Changing a minibinder against CheX

The target was the chemotaxis protein CheX from Tranquillimonas rosea.

Target sequence: MPDALLLSDRLDHAATAALHADLLARRGTALEVDGRKVTFLGTLAAQLLVSAKKTWAQDGLAFHITPSEDMAAQVDGLGLGEELLDGEAPR

Starting binder sequence: MKKSNLEIIEELLKASKDFEEFVEKEGNFQSKEEKEKIEKSSEVLLEILDKYEAKEDFKPLKKKIKKLKKIVKEQQ

The two are predicted to dock like this:
Amino acid sequence: MPDALLLSDRLDHAATAALHADLLARRGTALEVDGRKVTFLGTLAAQLLVSAKKTWAQDGLAFHITPSEDMAAQVDGLGLGEELLDGEAPR
Amino acid sequence: MKKSNLEIIEELLKASKDFEEFVEKEGNFQSKEEKEKIEKSSEVLLEILDKYEAKEDFKPLKKKIKKLKKIVKEQQ
Repeated sequence: MPDALLLSDRLDHAATAALHADLLARRGTALEVDGRKVTFLGTLAAQLLVSAKKTWAQDGLAFHITPSEDMAAQVDGLGLGEELLDGEAPR
Repeated sequence: MKKSNLEIIEELLKASKDFEEFVEKEGNFQSKEEKEKIEKSSEVLLEILDKYEAKEDFKPLKKKIKKLKKIVKEQQ
């Protein structure tokens, strides 16, 4: 799958709803998620990404996130860093 | 009731607008009406999370909701 899913710089409620639809549309294919532009990560957006990662793992498909520094810090502040990021460094 | 984690998120999204707006405003509200909307949104979110057996996966969200409800209560 050549496409990466580009996360919005602000993952507020509206952006999270759009992301949810985008993830559902791409279920069944390996997915690269590009979070390098994220400056704000809403709590529900973080939870959505964790839920998607578990869903892809249950499907037996690759799911990889490249976080920004801001995104990684916000994920860690929620206690989700190990579950979601697997120690991935921001790029 | 058994739903996938992604389907549970869909239900949470429908109920979370007022709560997420409160988070985006860094825990501030400007009126009693806004406070009541935030409290109701938080209660609905917790009810959704309690309903589904996958609620351990949503424990960080549940903790965040409870923390912010406390902040709203203390801003009287």

Every structure and effect described here came from a computed prediction of the interface, not from measurement.

The first mutant carried Lys64Val, in the binder's third helix, where the lysine lay against target Thr43. Predicted binding was essentially unchanged, so the starting design remained the template, the best design so far. Valine also reached Thr43, suggesting that this contact needed neither length nor charge.

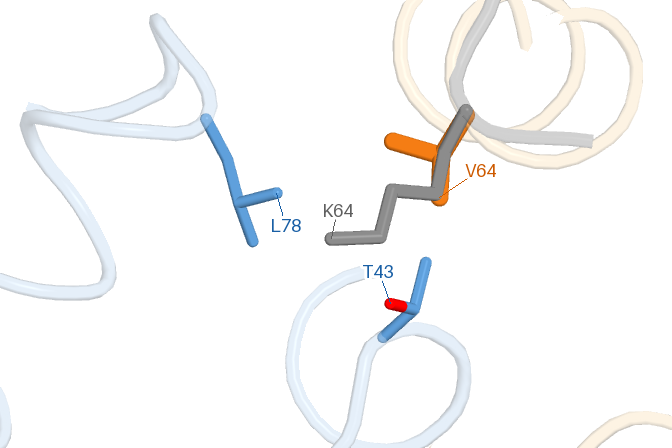
Lys64Val near target Thr43 and Leu78, with the old side chain gray, the new one orange and target residues blue. Dashes in these pictures mark polar contacts in a single prediction; the text follows the consensus of the predictions, so the two can differ.

Leu61Ile changed a residue that touched target Thr43 and Gln47. The calculation favored neither version, and leucine stayed. Isoleucine kept both contacts, while binder Phe19 and Glu20 gained others around target Gly42 and Thr43 without evident benefit.

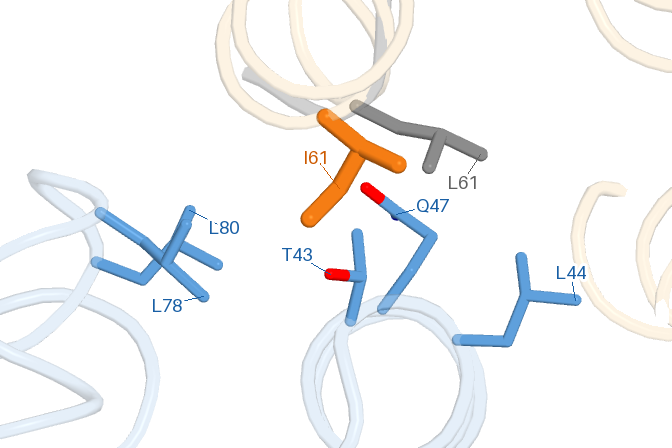
Leu61Ile with target Thr43, Leu44 and Gln47.

In Ser4Glu+Glu24Ala+Leu61Tyr, the old serine had no steady partner, the glutamate formed a salt bridge with target Arg10 near the like-charged Asp12, and the leucine met target Thr43 and Gln47. This mutant was strongly disfavored by the calculation and was dropped. It could not be placed reliably on CheX. Losing the salt bridge may have mattered, but the effects of the three changes could not be separated.

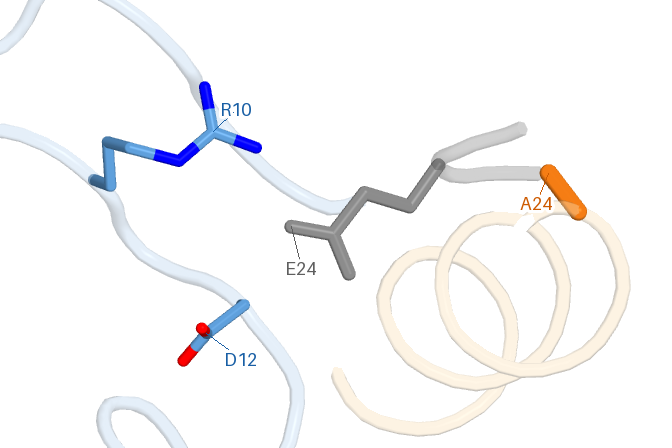
Glu24Ala laid onto the template's pose, with target Arg10 and Asp12.

Leu6Trp+Leu13Ile altered the first helix. Binder Leu6 rested against target Leu24, Ser51, Ala52 and Thr55, and binder Leu13 against target Thr16, Ala17, His20 and Leu44. The pair came out about level in the prediction and was not kept. Tryptophan found a partly different patch, including target Leu23, Leu48 and Trp56, whereas isoleucine missed Leu44 and binder Ser16 lost its hydrogen bond to target His13. Gains and losses may have cancelled.

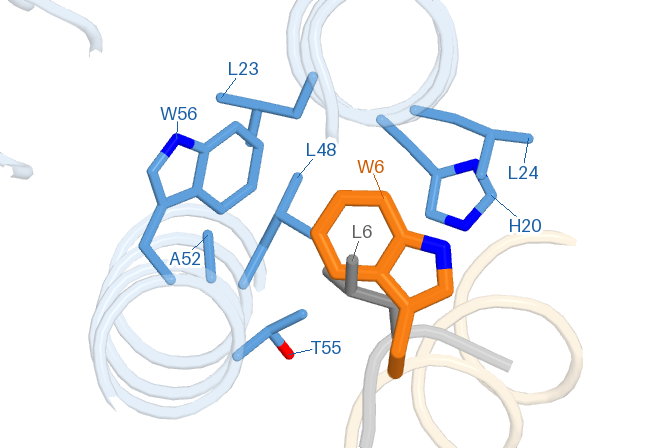
Leu6Trp among target His20, Leu23, Leu24, Leu48, Ala52 and Trp56.

Leu12His+Lys17Val replaced a leucine that touched target Leu44 and a lysine that lay along target His13. Predicted affinity was much lower, and the template stood. No dependable arrangement of the complex emerged. A polar histidine may suit the hydrophobic Leu44 poorly, and valine is a weak helix former, so either change could have contributed.

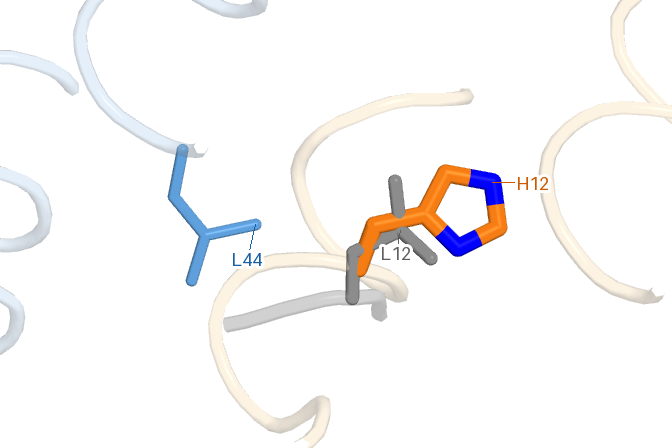
Leu12His beside target Leu44.

Asp57Glu lengthened a third-helix residue that made a salt bridge with target Lys54 and a backbone hydrogen bond to target Gln47. It made little difference to predicted binding, so aspartate was retained. Glutamate preserved both interactions and added a hydrogen bond to target Ser51. Apparently an acid of either length could serve the lysine.

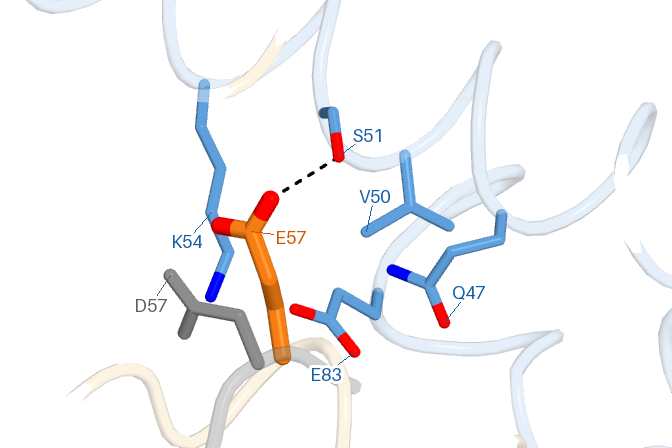
Asp57Glu with target Gln47, Ser51 and Lys54.

Pro60Asn+Leu61Tyr+Lys64Val changed the same helix, where the proline touched target Leu80, the leucine target Thr43 and Gln47, and the lysine Thr43. The mutant was predicted to bind better and became the template. Asparagine stayed against Leu80 and hydrogen-bonded to the backbone of target Gly79, tyrosine added target Leu44 to the leucine's contacts, and valine kept Thr43. Binder Glu20 also gained contacts with Thr43 and Leu44. Since Lys64Val alone had been neutral, the new hydrogen bond and broader aromatic surface were plausible contributors, although neither was isolated. The result also showed that Leu61Tyr, part of an earlier disfavored mutant, could be accommodated.

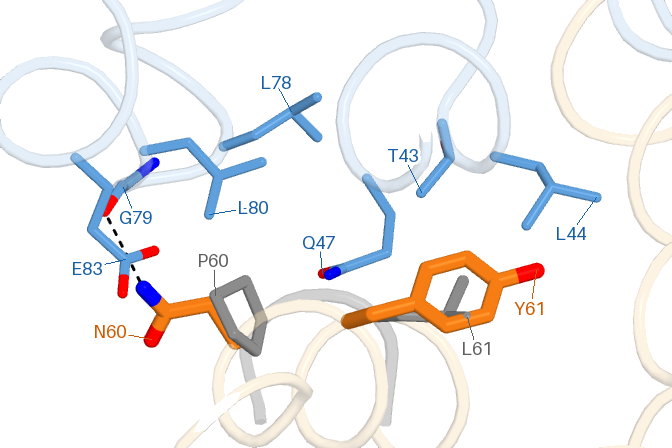
Leu61Tyr and Pro60Asn with target Thr43, Leu44, Gln47, Gly79 and Leu80.

Lys17Gln removed the charge from a side chain resting on target His13. Predicted affinity stayed about the same, and the change was not carried forward. Glutamine made the same contact, which probably relied on the carbon chain that both residues offer.

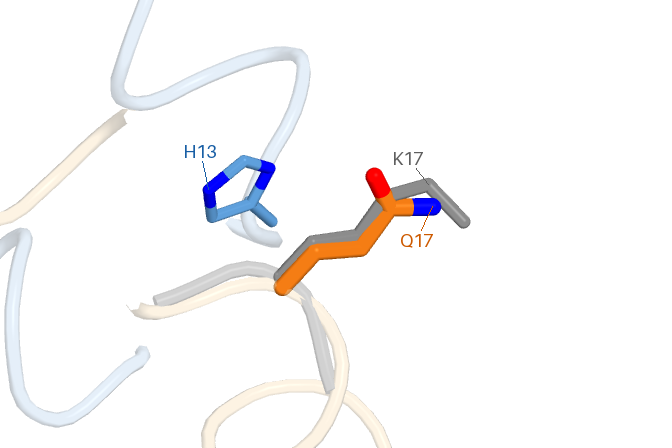
Lys17Gln beside target His13.

Next came Glu20Tyr+Glu56His+Tyr61Phe. Binder Glu20 touched target His13 and hydrogen-bonded to the backbone of target Thr43 and Leu44; binder Glu56 had no steady partner; and binder Tyr61 covered target Thr43, Leu44 and Gln47. The mutant came out far behind in the prediction and was set aside. The new tyrosine lay against Thr43 and Leu44 without either hydrogen bond, histidine only grazed target Glu83, and phenylalanine lost Thr43. Backbone NH groups at the start of a helix, where Thr43 and Leu44 sat, are natural partners for a carboxylate. Removing that group was therefore a likely cause, though not a proven one.

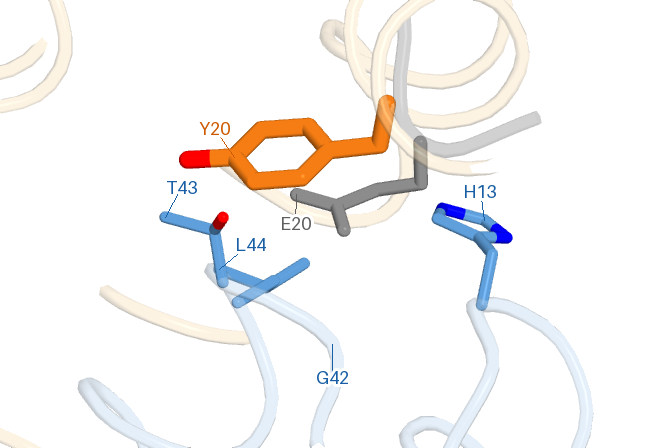
Glu20Tyr with target His13, Gly42, Thr43 and Leu44.

Ser4Glu+Asn5Asp put two acids near the binder's amino terminus, where the serine just brushed target Arg27 and the asparagine touched target Ser51. Predicted binding was improved, and both changes entered the template. Glutamate formed a salt bridge with Arg27 while aspartate kept the Ser51 contact. The charge pair offered one explanation, but aspartate may also have helped, since acids often stabilize the beginning of a helix.

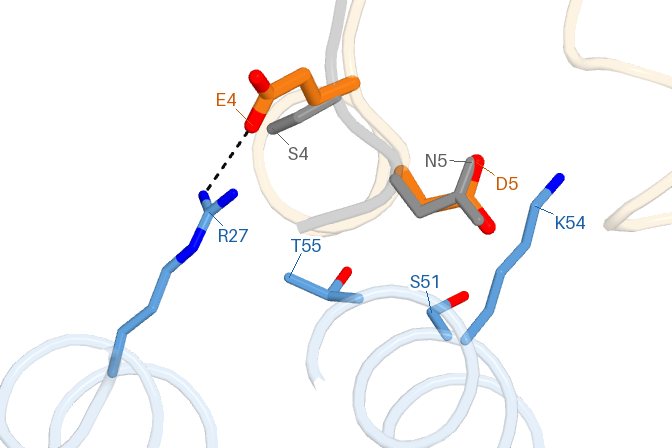
Ser4Glu and Asn5Asp with target Arg27, Ser51, Lys54 and Thr55.

Asp5Pro+Leu6Arg+Ile9Leu changed the start of the first helix. On the target, the aspartate touched Ser51, the leucine Leu24, Ser51, Ala52 and Thr55, and the isoleucine His20, Gln47 and Leu48. Predicted binding was sharply reduced, and none of the changes was kept. The binder's position was too uncertain to assign contacts. Putting a charged arginine into a largely nonpolar patch seemed costly, but the other two changes could not be excluded.

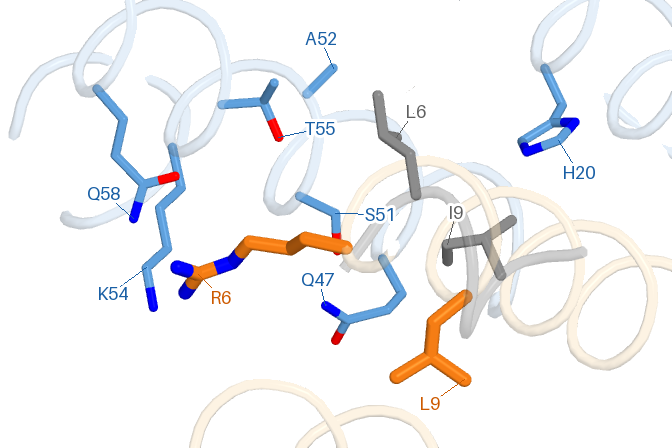
Leu6Arg and Ile9Leu laid onto the template's pose, with target His20, Gln47, Ser51, Ala52 and Thr55.

Asp57Ile placed a nonpolar residue where aspartate paired with target Lys54 and bonded through its backbone to target Gln47. This mutant was predicted to bind far worse and was discarded. The binder shifted, isoleucine made only glancing contact with target Ser51, and binder Val64 left target Thr43. Together with the neutral result for glutamate, this suggested that a negative charge here helped hold the third helix in place.

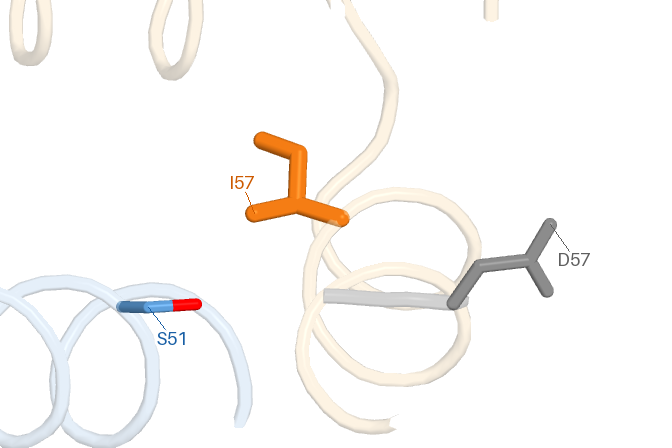
Asp57Ile near target Ser51, with the old binder laid onto the new pose.

Glu20Lys reversed the charge of the residue that touched target His13 and hydrogen-bonded to the backbone of target Thr43 and Leu44. The calculation strongly disfavored it, so glutamate stayed. No trustworthy binding geometry was found. Lysine's side chain cannot accept hydrogen bonds from backbone NH groups, and this single change strengthened the inference that the site wanted a carboxylate.

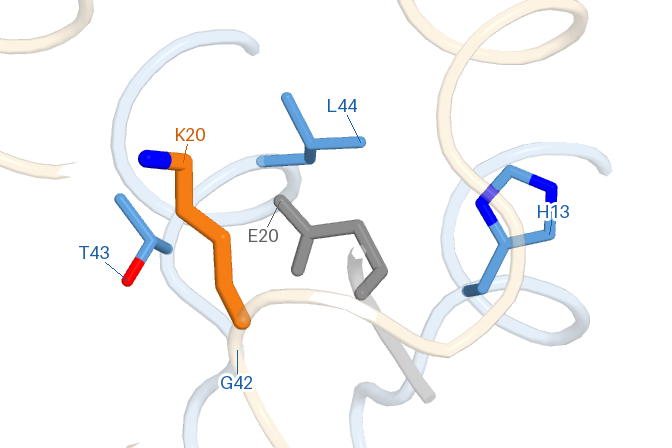
Glu20Lys with target His13, Gly42, Thr43 and Leu44.

Asp18Pro altered a first-helix residue that had no lasting contact with CheX. It came out ahead in the prediction and joined the template. Proline had no steady target partner either, so the contacts did not explain the gain. An effect on helix shape was conceivable, but proline usually disrupts helices, and the result should not be generalized.

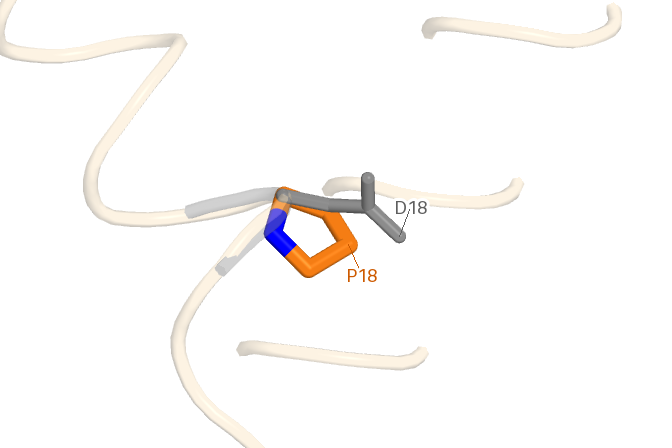
Asp18Pro, with no target residue close enough to be drawn.

Gln30Glu+Asp57Ile+Val72Ala changed two residues without steady target contacts, along with the aspartate paired with target Lys54. Predicted affinity was far lower, leaving the template as it was. The complex could not be modelled with confidence. Asp57Ile alone had already caused a large drop and was probably enough to account for this one.

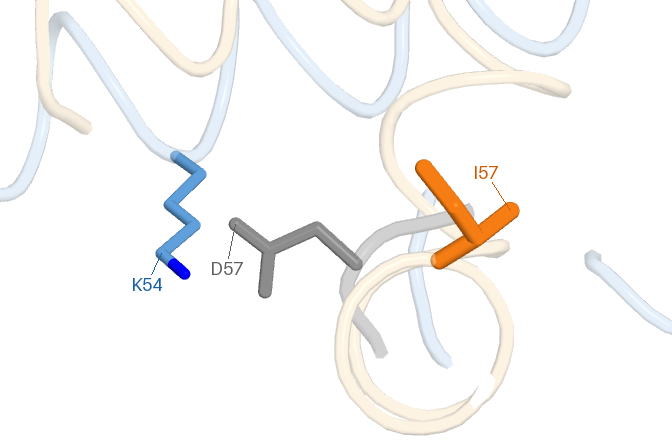
Asp57Ile laid onto the template's pose, beside target Lys54.

In Ser16Arg+Glu20Tyr, the old serine hydrogen-bonded to target His13 and the glutamate to the backbone of target Thr43 and Leu44. The pair fell far behind in the prediction and was not adopted. Arginine found no steady partner, tyrosine touched only His13, and binder Asn60 lost its bond to target Gly79. The missing hydrogen bonds were a likely reason. Every mutant lacking binder Glu20 had fared badly, although the arginine may have added to the cost.

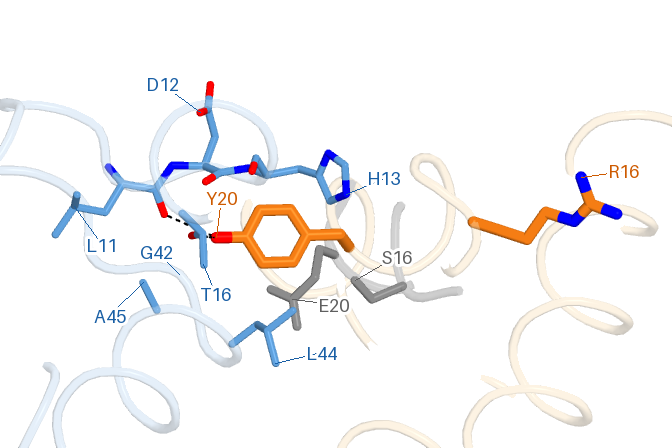
Ser16Arg and Glu20Tyr with target Asp12, His13, Thr16, Gly42 and Leu44.

The best design overall was the template carrying Ser4Glu+Asn5Asp+Asp18Pro+Pro60Asn+Leu61Tyr+Lys64Val. It was predicted to bind far better than the starting design, with a confidently modelled interface.

Final binder sequence: MKKEDLEIIEELLKASKPFEEFVEKEGNFQSKEEKEKIEKSSEVLLEILDKYEAKEDFKNYKKVIKKLKKIVKEQQ

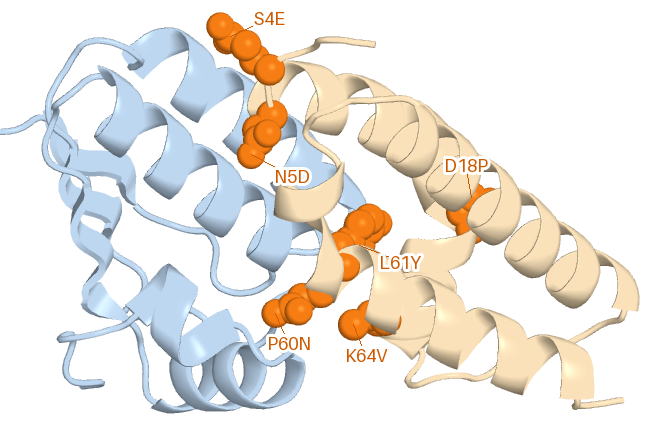
The whole final complex, with the target pale blue, the binder pale orange and the side chains that differ from the start as orange spheres.

Against CheX, the predictions favored two acidic anchors on the binder: glutamate at 20, facing the backbone of target Thr43 and Leu44, and aspartate or glutamate at 57, facing target Lys54. Hydrophobic side chains at binder positions 6, 9, 12 and 13 supplied much of the packing, and binder Ser16 bonded to target His13. Acids at binder positions 4 and 5 were favored as a pair, the former reaching target Arg27, as were binder Asn60, Tyr61 and Val64 as a group. Proline at 18 helped for reasons the contacts did not reveal, while positions 17 and 64 tolerated glutamine and valine, respectively. The predictions argued against a positive charge at 20 or a nonpolar residue at 57 and, on the weaker evidence of combined changes, against tyrosine at 20, arginine at 6 or 16, and histidine at 12.